Researcher: The target is the enamine deaminase RidA from Bradyrhizobium. The site covers its N-terminal strand and loops and a neighbouring helix, and the binder is a 90-residue minibinder.

Target sequence: MVKRILPYEGLLHEVVEHAGVLYIGGIVPEDTSQDMSGQANDVLGQLSRLLDTLGSDMANVLQVTIFMTDLSEKAAFNAAWKAHFAGAHLPARAAVGVADLGPDVKLEMTAIAARVGAA

Starting binder: SVRMRELGRREILVVNVDGEIFLLVSERDSKGEPYLYANIVEEDVELLKRYFREEPGVEVVLEKVPDSDDYYLYIIGEQYKKIVEIVKRQ

Here is the predicted structure of the unmutated complex.
Amino acid sequence: MVKRILPYEGLLHEVVEHAGVLYIGGIVPEDTSQDMSGQANDVLGQLSRLLDTLGSDMANVLQVTIFMTDLSEKAAFNAAWKAHFAGAHLPARAAVGVADLGPDVKLEMTAIAARVGAA
Amino acid sequence: SVRMRELGRREILVVNVDGEIFLLVSERDSKGEPYLYANIVEEDVELLKRYFREEPGVEVVLEKVPDSDDYYLYIIGEQYKKIVEIVKRQ
């Protein structure tokens, strides 16, 4: 059974669930005036709040893909990243450079997470 | 239980039915009137209809998704106002 969660403008759902797995669409910063550290905390905070609302948490994140317009800022991103994940719960990850994510957007992030109690 | 929450720039109604979570997104129609809606699987239709009728006392509107077994569930008009009042009292 495929559950489609949080429809958006007739174009997508922000979350699709199948077999206890949450497939999360792209998250971008709400405040693009911030530097990489600020935008990273914004996006990771949004992910954390979304998972909490869905009955999951950051410890159940399985995979994350991060798109950045400037990979030279990866160290700043990694510092924010470590603050949001306990070392025992670090997910699979890729960080990939892209040409453009729109005005002042430094990163966009997608994630896959397990629902708590799906085991 | 029902509660309102902001996720990003969106306001959502979080519905918890015995540990199962359903999310209804807040939108505005062409006249600017607010409503809540979600895409739900056919299996959850009777559960949610009964829940809303019994717990908050709200009737929902159902519309079958074209070429799908899924439904759109809406809370509109007077029923939307009831949900807002219930959330405000909590």
């Amino acid at each position: 059974m495929v559950k489609r969660i949080l429809p958006y403008e007739g174009l997508l759902h922000e979350v699709v669930e199948h077999a206890g797995v949450l497939y999360i669409g792209g998250i971008v910063p709400e405040d693009t005036s911030q530097d990489m550290s600020g935008q990273a905390n914004d996006v990771l905070g949004q992910l954390s709040r979304l998972l909490d609302t869905l009955g999951s948490d950051m410890a159940n994140v399985l995979q994350v893909t991060i798109f950045m317009t400037d990979l030279s800022e990866k160290a700043a991103f990694n510092a924010a990243w470590k603050a949001h994940f306990a070392g025992a719960h670090l997910p699979a990850r890729a960080a990939v450079g892209v040409a453009d994510l729109g005005p002042d957007v430094k990163l966009e992030m997608t994630a896959i997470a397990a629902r708590v109690g799906a085991a | 239980s029902v509660r309102m929450r902001e996720l990003g720039r969106r306001e959502i109604l979080v519905v918890n039915v015995d540990g199962e979570i359903f999310l209804l997104v807040s939108e505005r129609d062409s006249k600017g009137e607010p409503y809540l809606y979600a895409n739900i699987v056919e299996e959850d239709v009777e559960l949610l209809k009964r829940y809303f009728r019994e717990e908050p006392g709200v009737e929902v509107v159902l519309e079958k998704v074209p070429d799908s077994d899924d439904y759109y569930l809406y809370i509109i008009g007077e029923q939307y106002k009831k949900i807002v009042e219930i959330v405000k009292r909590q």

What are our answers based on?

Modeller: All structures and binding outcomes here are computed predictions, with no experimental measurements behind them. Each step is compared with the parent, the best design up to that point.

Researcher: The first change to the binder is Y72W. What does it do?

Modeller: It is predicted to improve binding and is carried forward. Y72, on strand 6, has no steady contact with the target, whereas tryptophan rests against target P7. Binder V25 also gains contact with target L6. The larger ring probably reaches a proline surface that tyrosine misses.

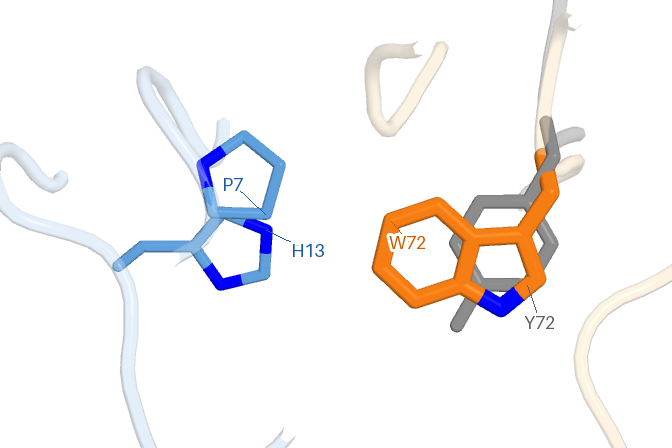
Y72W near target P7 and H13, with the old side chain gray, the new one orange and target residues blue. In every panel, a dashed line is a polar contact in that particular model; some don't hold up in repeat predictions, and the text doesn't count them.

Researcher: What about N16R, on strand 2?

Modeller: Predicted binding is essentially unchanged, so the parent stays. Asparagine makes no lasting contact, and arginine only grazes target T53, apparently too lightly to matter.

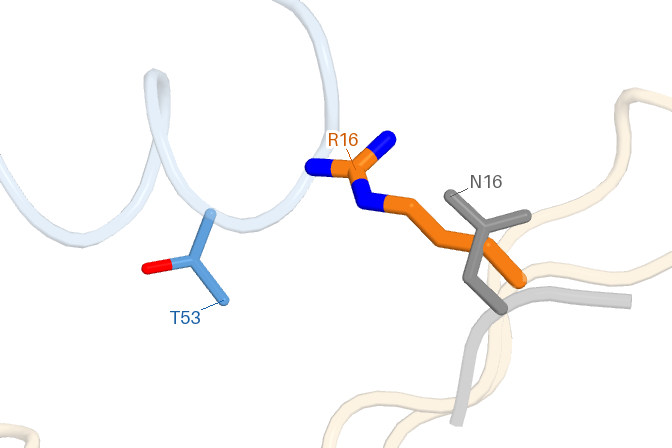
N16R beside target T53.

Researcher: And N39G, on strand 4?

Modeller: That is a far poorer predicted binder. In the parent, N39 lies against target R4 and H13; with glycine, no reliable binding pose emerges. Glycine removes those side-chain contacts and may also loosen the strand.

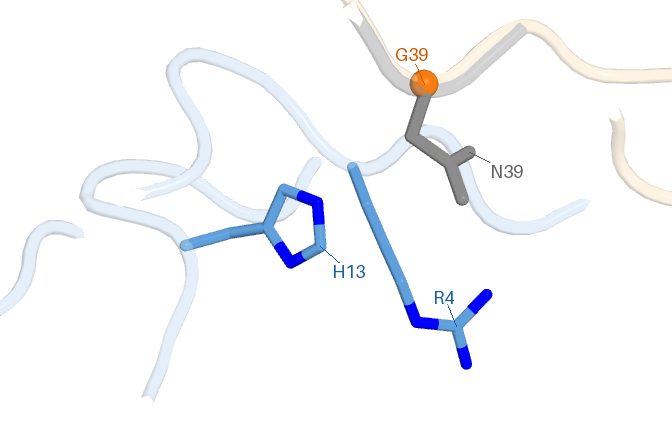
N39G with target R4 and H13.

Researcher: How does A38V/D70A fare?

Modeller: The pair is predicted to impair binding severely. Binder A38, on strand 4, only brushes target P7, while the loop residue D70 forms a salt bridge with target R4. The variant cannot be placed confidently. Either the lost charge pair or crowding by valine could be responsible.

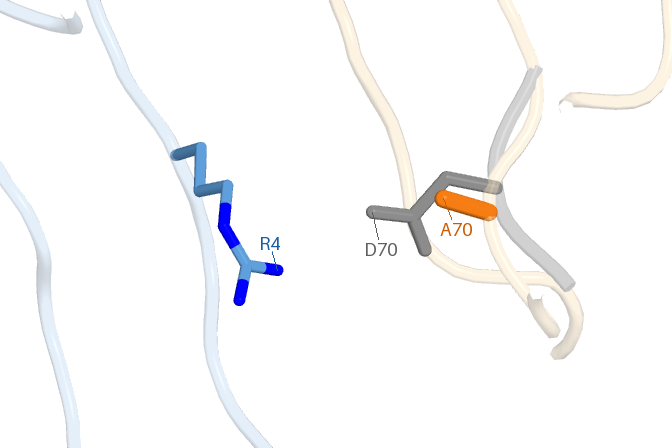
D70A with target R4.

Researcher: What happens with L7M/E43L?

Modeller: It makes a much poorer predicted binder. On strand 1, binder L7 sits against R49, L50 and T53 of the target helix; methionine touches target L6 and L50 instead. Position 43, in the binder's first helix, contacts target M1 either way. Binder R9 also loses its backbone hydrogen bond to target E30. Weaker helix packing is a plausible cause, but neither change is isolated.

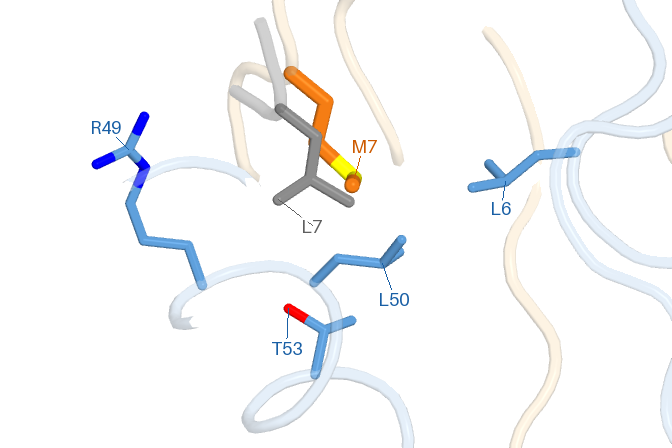
L7M among target L6, R49, L50 and T53.

Researcher: And R5E/L23F?

Modeller: Together they are predicted to impair binding. Binder R5, on strand 1, forms a salt bridge with target D52 and both packs against and hydrogen-bonds to target T53. Glutamate keeps only the hydrogen bond and brings a negative charge near D52. On strand 3, F23 retains leucine's contacts with target I5, T53 and L54 but loses L6. Both changes may contribute.

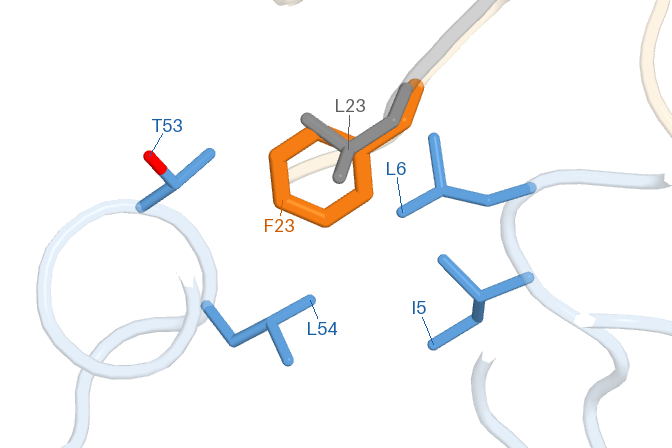
L23F with target I5, L6, T53 and L54.

Researcher: Suppose we take E20R/L23K, both on strand 3.

Modeller: This is predicted to impair binding greatly, and the pose becomes uncertain. Binder E20 pairs with target K3, which arginine would tend to repel. Lysine at 23 would bring a charge into the largely hydrophobic patch that leucine covers. Either could explain the result.

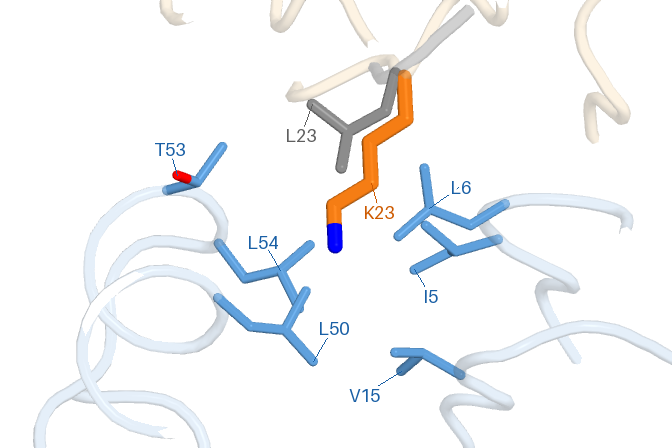
L23K laid onto the parent's pose, with target I5, L6, V15, L50, T53 and L54.

Researcher: What comes of Y37L/V41L?

Modeller: A far poorer predicted binder. On strand 4, L37 still meets target P7, as tyrosine does. In the following loop, L41 keeps valine's contact with target M1 but loses K3. Farther away, binder R5 and L7 stop packing against target T53, and binder L23 leaves target L54. That suggests the whole binder sits differently, though either change might shift it.

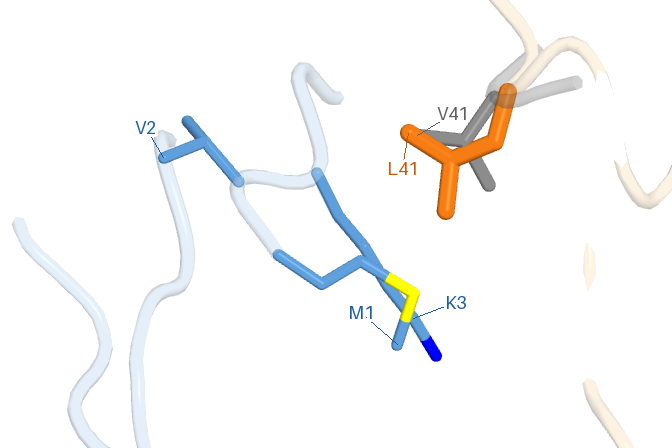
V41L with target M1, V2 and K3.

Researcher: What if V41L comes with a different partner, as R5K/V41L?

Modeller: That combination is predicted to impair binding. Locally, little differs: binder K5 keeps arginine's interactions with target D52 and T53, and L41 touches target M1 and K3. However, binder L7, I12 and L23 lose contact with target T53, L6 and L54, respectively. Both V41L variants lose helix packing, which casts suspicion on the leucine, but it never appears alone.

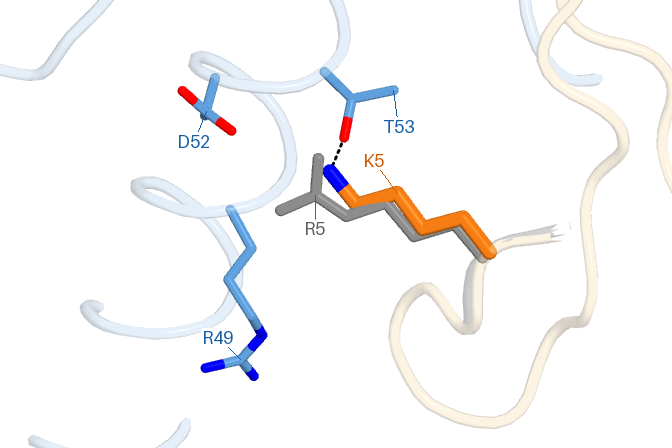
R5K with target R49, D52 and T53.

Researcher: How about E6K/I12A?

Modeller: This is a better predicted binder and becomes the parent. Binder E6, on strand 1, has no steady partner; K6 makes a salt bridge with target E30 and a backbone hydrogen bond to target R49. On strand 2, A12 only skims target L6, which isoleucine packs against, and binder L7 now reaches that residue. Binder R5 settles against target R49 despite their like charges, while binder R9 loses its backbone hydrogen bond to E30. The new charge pair is an appealing explanation, but the smaller alanine could help too.

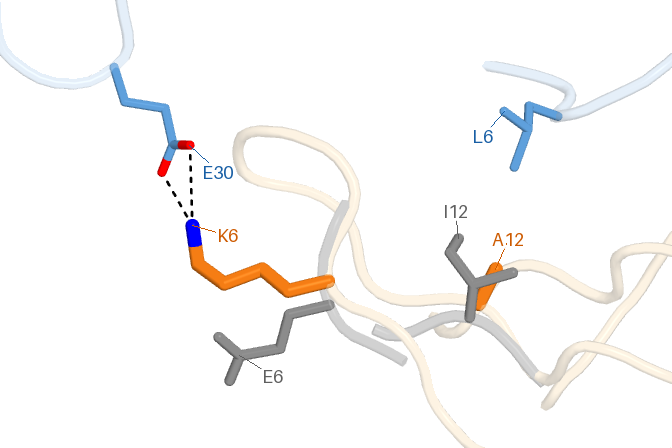
E6K/I12A with target L6 and E30.

Researcher: What does R10H/P56H do?

Modeller: It is predicted to improve binding, and both changes are kept. Binder R10, on strand 2, hydrogen-bonds to the backbone of target P7, touches target Y8 and forms a salt bridge with target E14. Histidine instead nestles against target L6, Y8 and E14, hydrogen-bonding to E14. Binder R9 now contacts Y8 and takes over the salt bridge, while binder L7 loses target L6. The compact ring may leave room for R9. Position 56, in the first helix, has no steady target contact before or after, though an indirect effect remains possible.

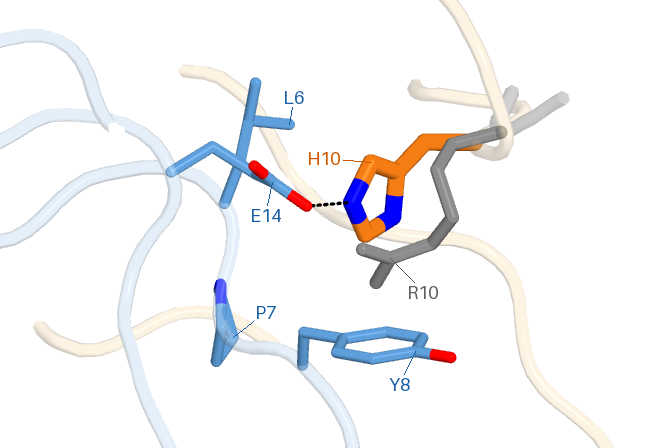
R10H with target L6, P7, Y8 and E14.

Researcher: And L7G by itself?

Modeller: It is predicted to impair binding. Leucine's packing against target R49, L50 and T53 disappears, and glycine merely brushes target L6 and E14. Binder R5 loses its salt bridge to target D52, and binder R9 trades its bridge to E14 for simple contact. The leucine seems to help hold its neighbours in position.

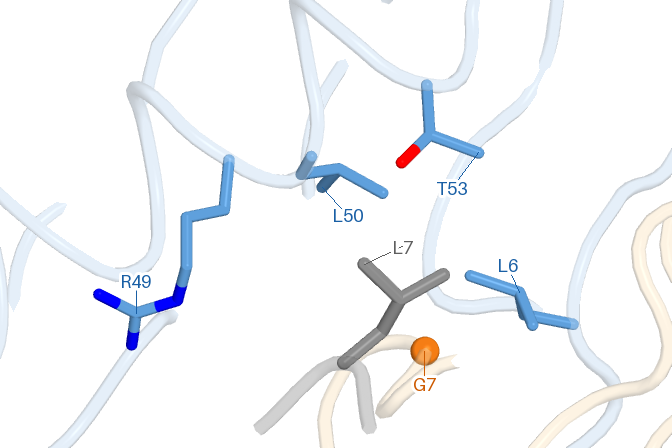
L7G with target L6, R49, L50 and T53.

Researcher: What about V25A, on strand 3?

Modeller: Predicted binding stays about level, and the parent keeps valine. Alanine retains contact with target P7 but gives up L6, while binder E27 gains a hydrogen bond to the backbone of target E9. The two effects may offset each other.

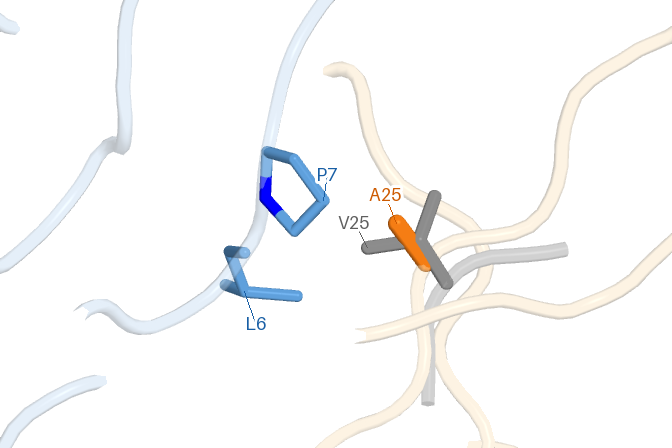
V25A with target L6 and P7.

Researcher: Back on strand 1, how does L7H do?

Modeller: The result is a poorer predicted binder. Histidine touches target L50 and T53 and hydrogen-bonds to T53, but lacks leucine's contact with target R49. Binder R5 loses both its salt bridge to target D52 and its own hydrogen bond to T53. Taken with glycine, this suggests the spot needs leucine's shape and nonpolar surface.

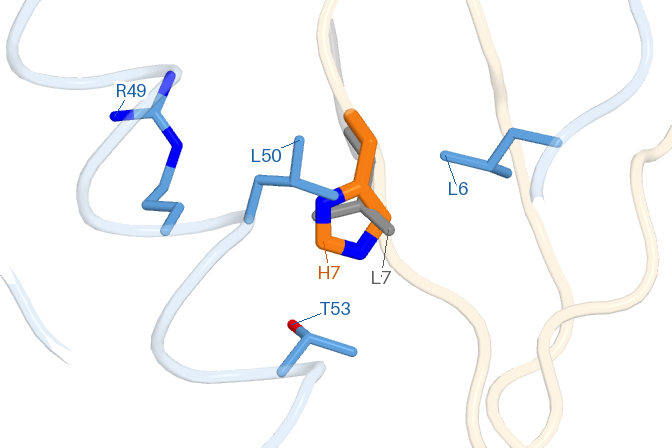
L7H with target L6, R49, L50 and T53.

Researcher: And D44W, in the first helix?

Modeller: That change is predicted to impair binding sharply. Aspartate's salt bridge with target K3 gives way to tryptophan packing against target M1 and K3. Binder I21 and F22 gain contact with target L54 and K3, respectively, and binder V41 moves from target M1 to V2. Binder K6 also loses its bridge to target E30. The added packing apparently cannot make up for the lost charge pairs.

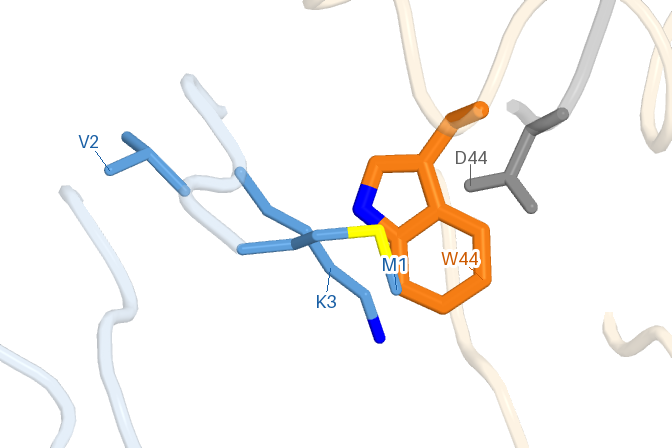
D44W with target M1, V2 and K3.

Researcher: What is the effect of L24F/N39Q?

Modeller: It is about as good a predicted binder as the parent, so it is not adopted. Position 24, on strand 3, has no steady target contact with either residue. Q39 keeps asparagine's contact with target R4 and adds a hydrogen bond to target H13, while binder D70 loses its bridge to R4. Position 39 thus seems to accept a longer amide, and that bridge looks dispensable in this setting.

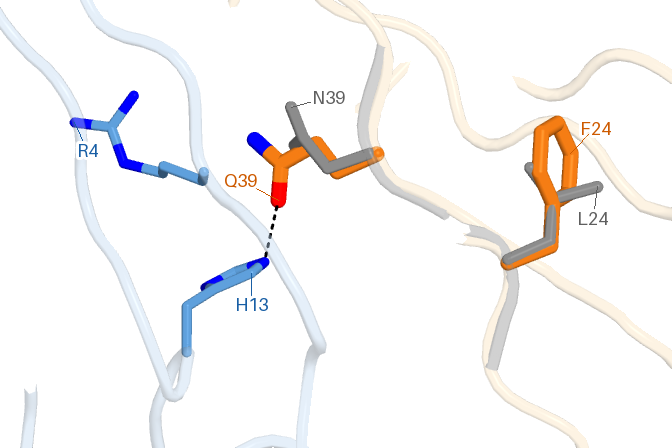
L24F/N39Q with target R4 and H13.

Researcher: What does N16R do on the current parent?

Modeller: Again, predicted binding hardly changes, and the parent stays. Where asparagine has no steady contact, arginine grazes target D52 and T53 without forming a salt bridge. Binder I21 gains contact with target L54, to no evident benefit.

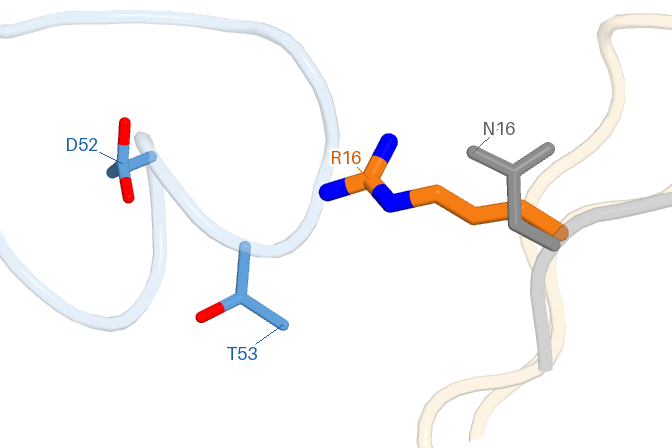
N16R near target D52 and T53.

Researcher: Which design comes out best overall?

Modeller: The one carrying E6K/R10H/I12A/P56H/Y72W. It is a far better predicted binder than the start, and its interface is modelled with confidence.

Final binder: SVRMRKLGRHEALVVNVDGEIFLLVSERDSKGEPYLYANIVEEDVELLKRYFREEHGVEVVLEKVPDSDDYWLYIIGEQYKKIVEIVKRQ

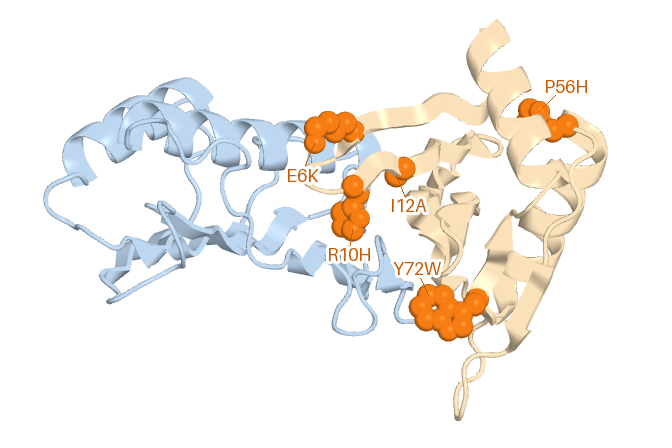
The final complex, with the target pale blue, the binder pale orange and side chains that differ from the start shown as orange spheres.

Researcher: So what does this target want from a binder?

Modeller: The predictions favor a nonpolar centre bordered by complementary charges. In the centre, binder L7 and L23 cover the target helix around L50, T53 and L54, with L23 also reaching target I5 and L6. Tryptophan at binder 72 joins Y37 against target P7. Around that, the favored design has binder R5, K6 and R9 facing target D52, E30 and E14, respectively, and binder H10 against target Y8 and E14. Binder E20 and D44 pair with target K3, and an amide at binder 39 lies against target R4.

Single changes argue against glycine or histidine at binder 7, glycine at 39 and tryptophan at 44. Charge reversals at 5 or 20, lysine or phenylalanine at 23, and leucine at 41 also look unfavorable, though that evidence comes only from paired changes. Binder positions 16 and 25 appear more tolerant. A new contact that displaces existing salt bridges or helix packing often comes with weaker predicted binding.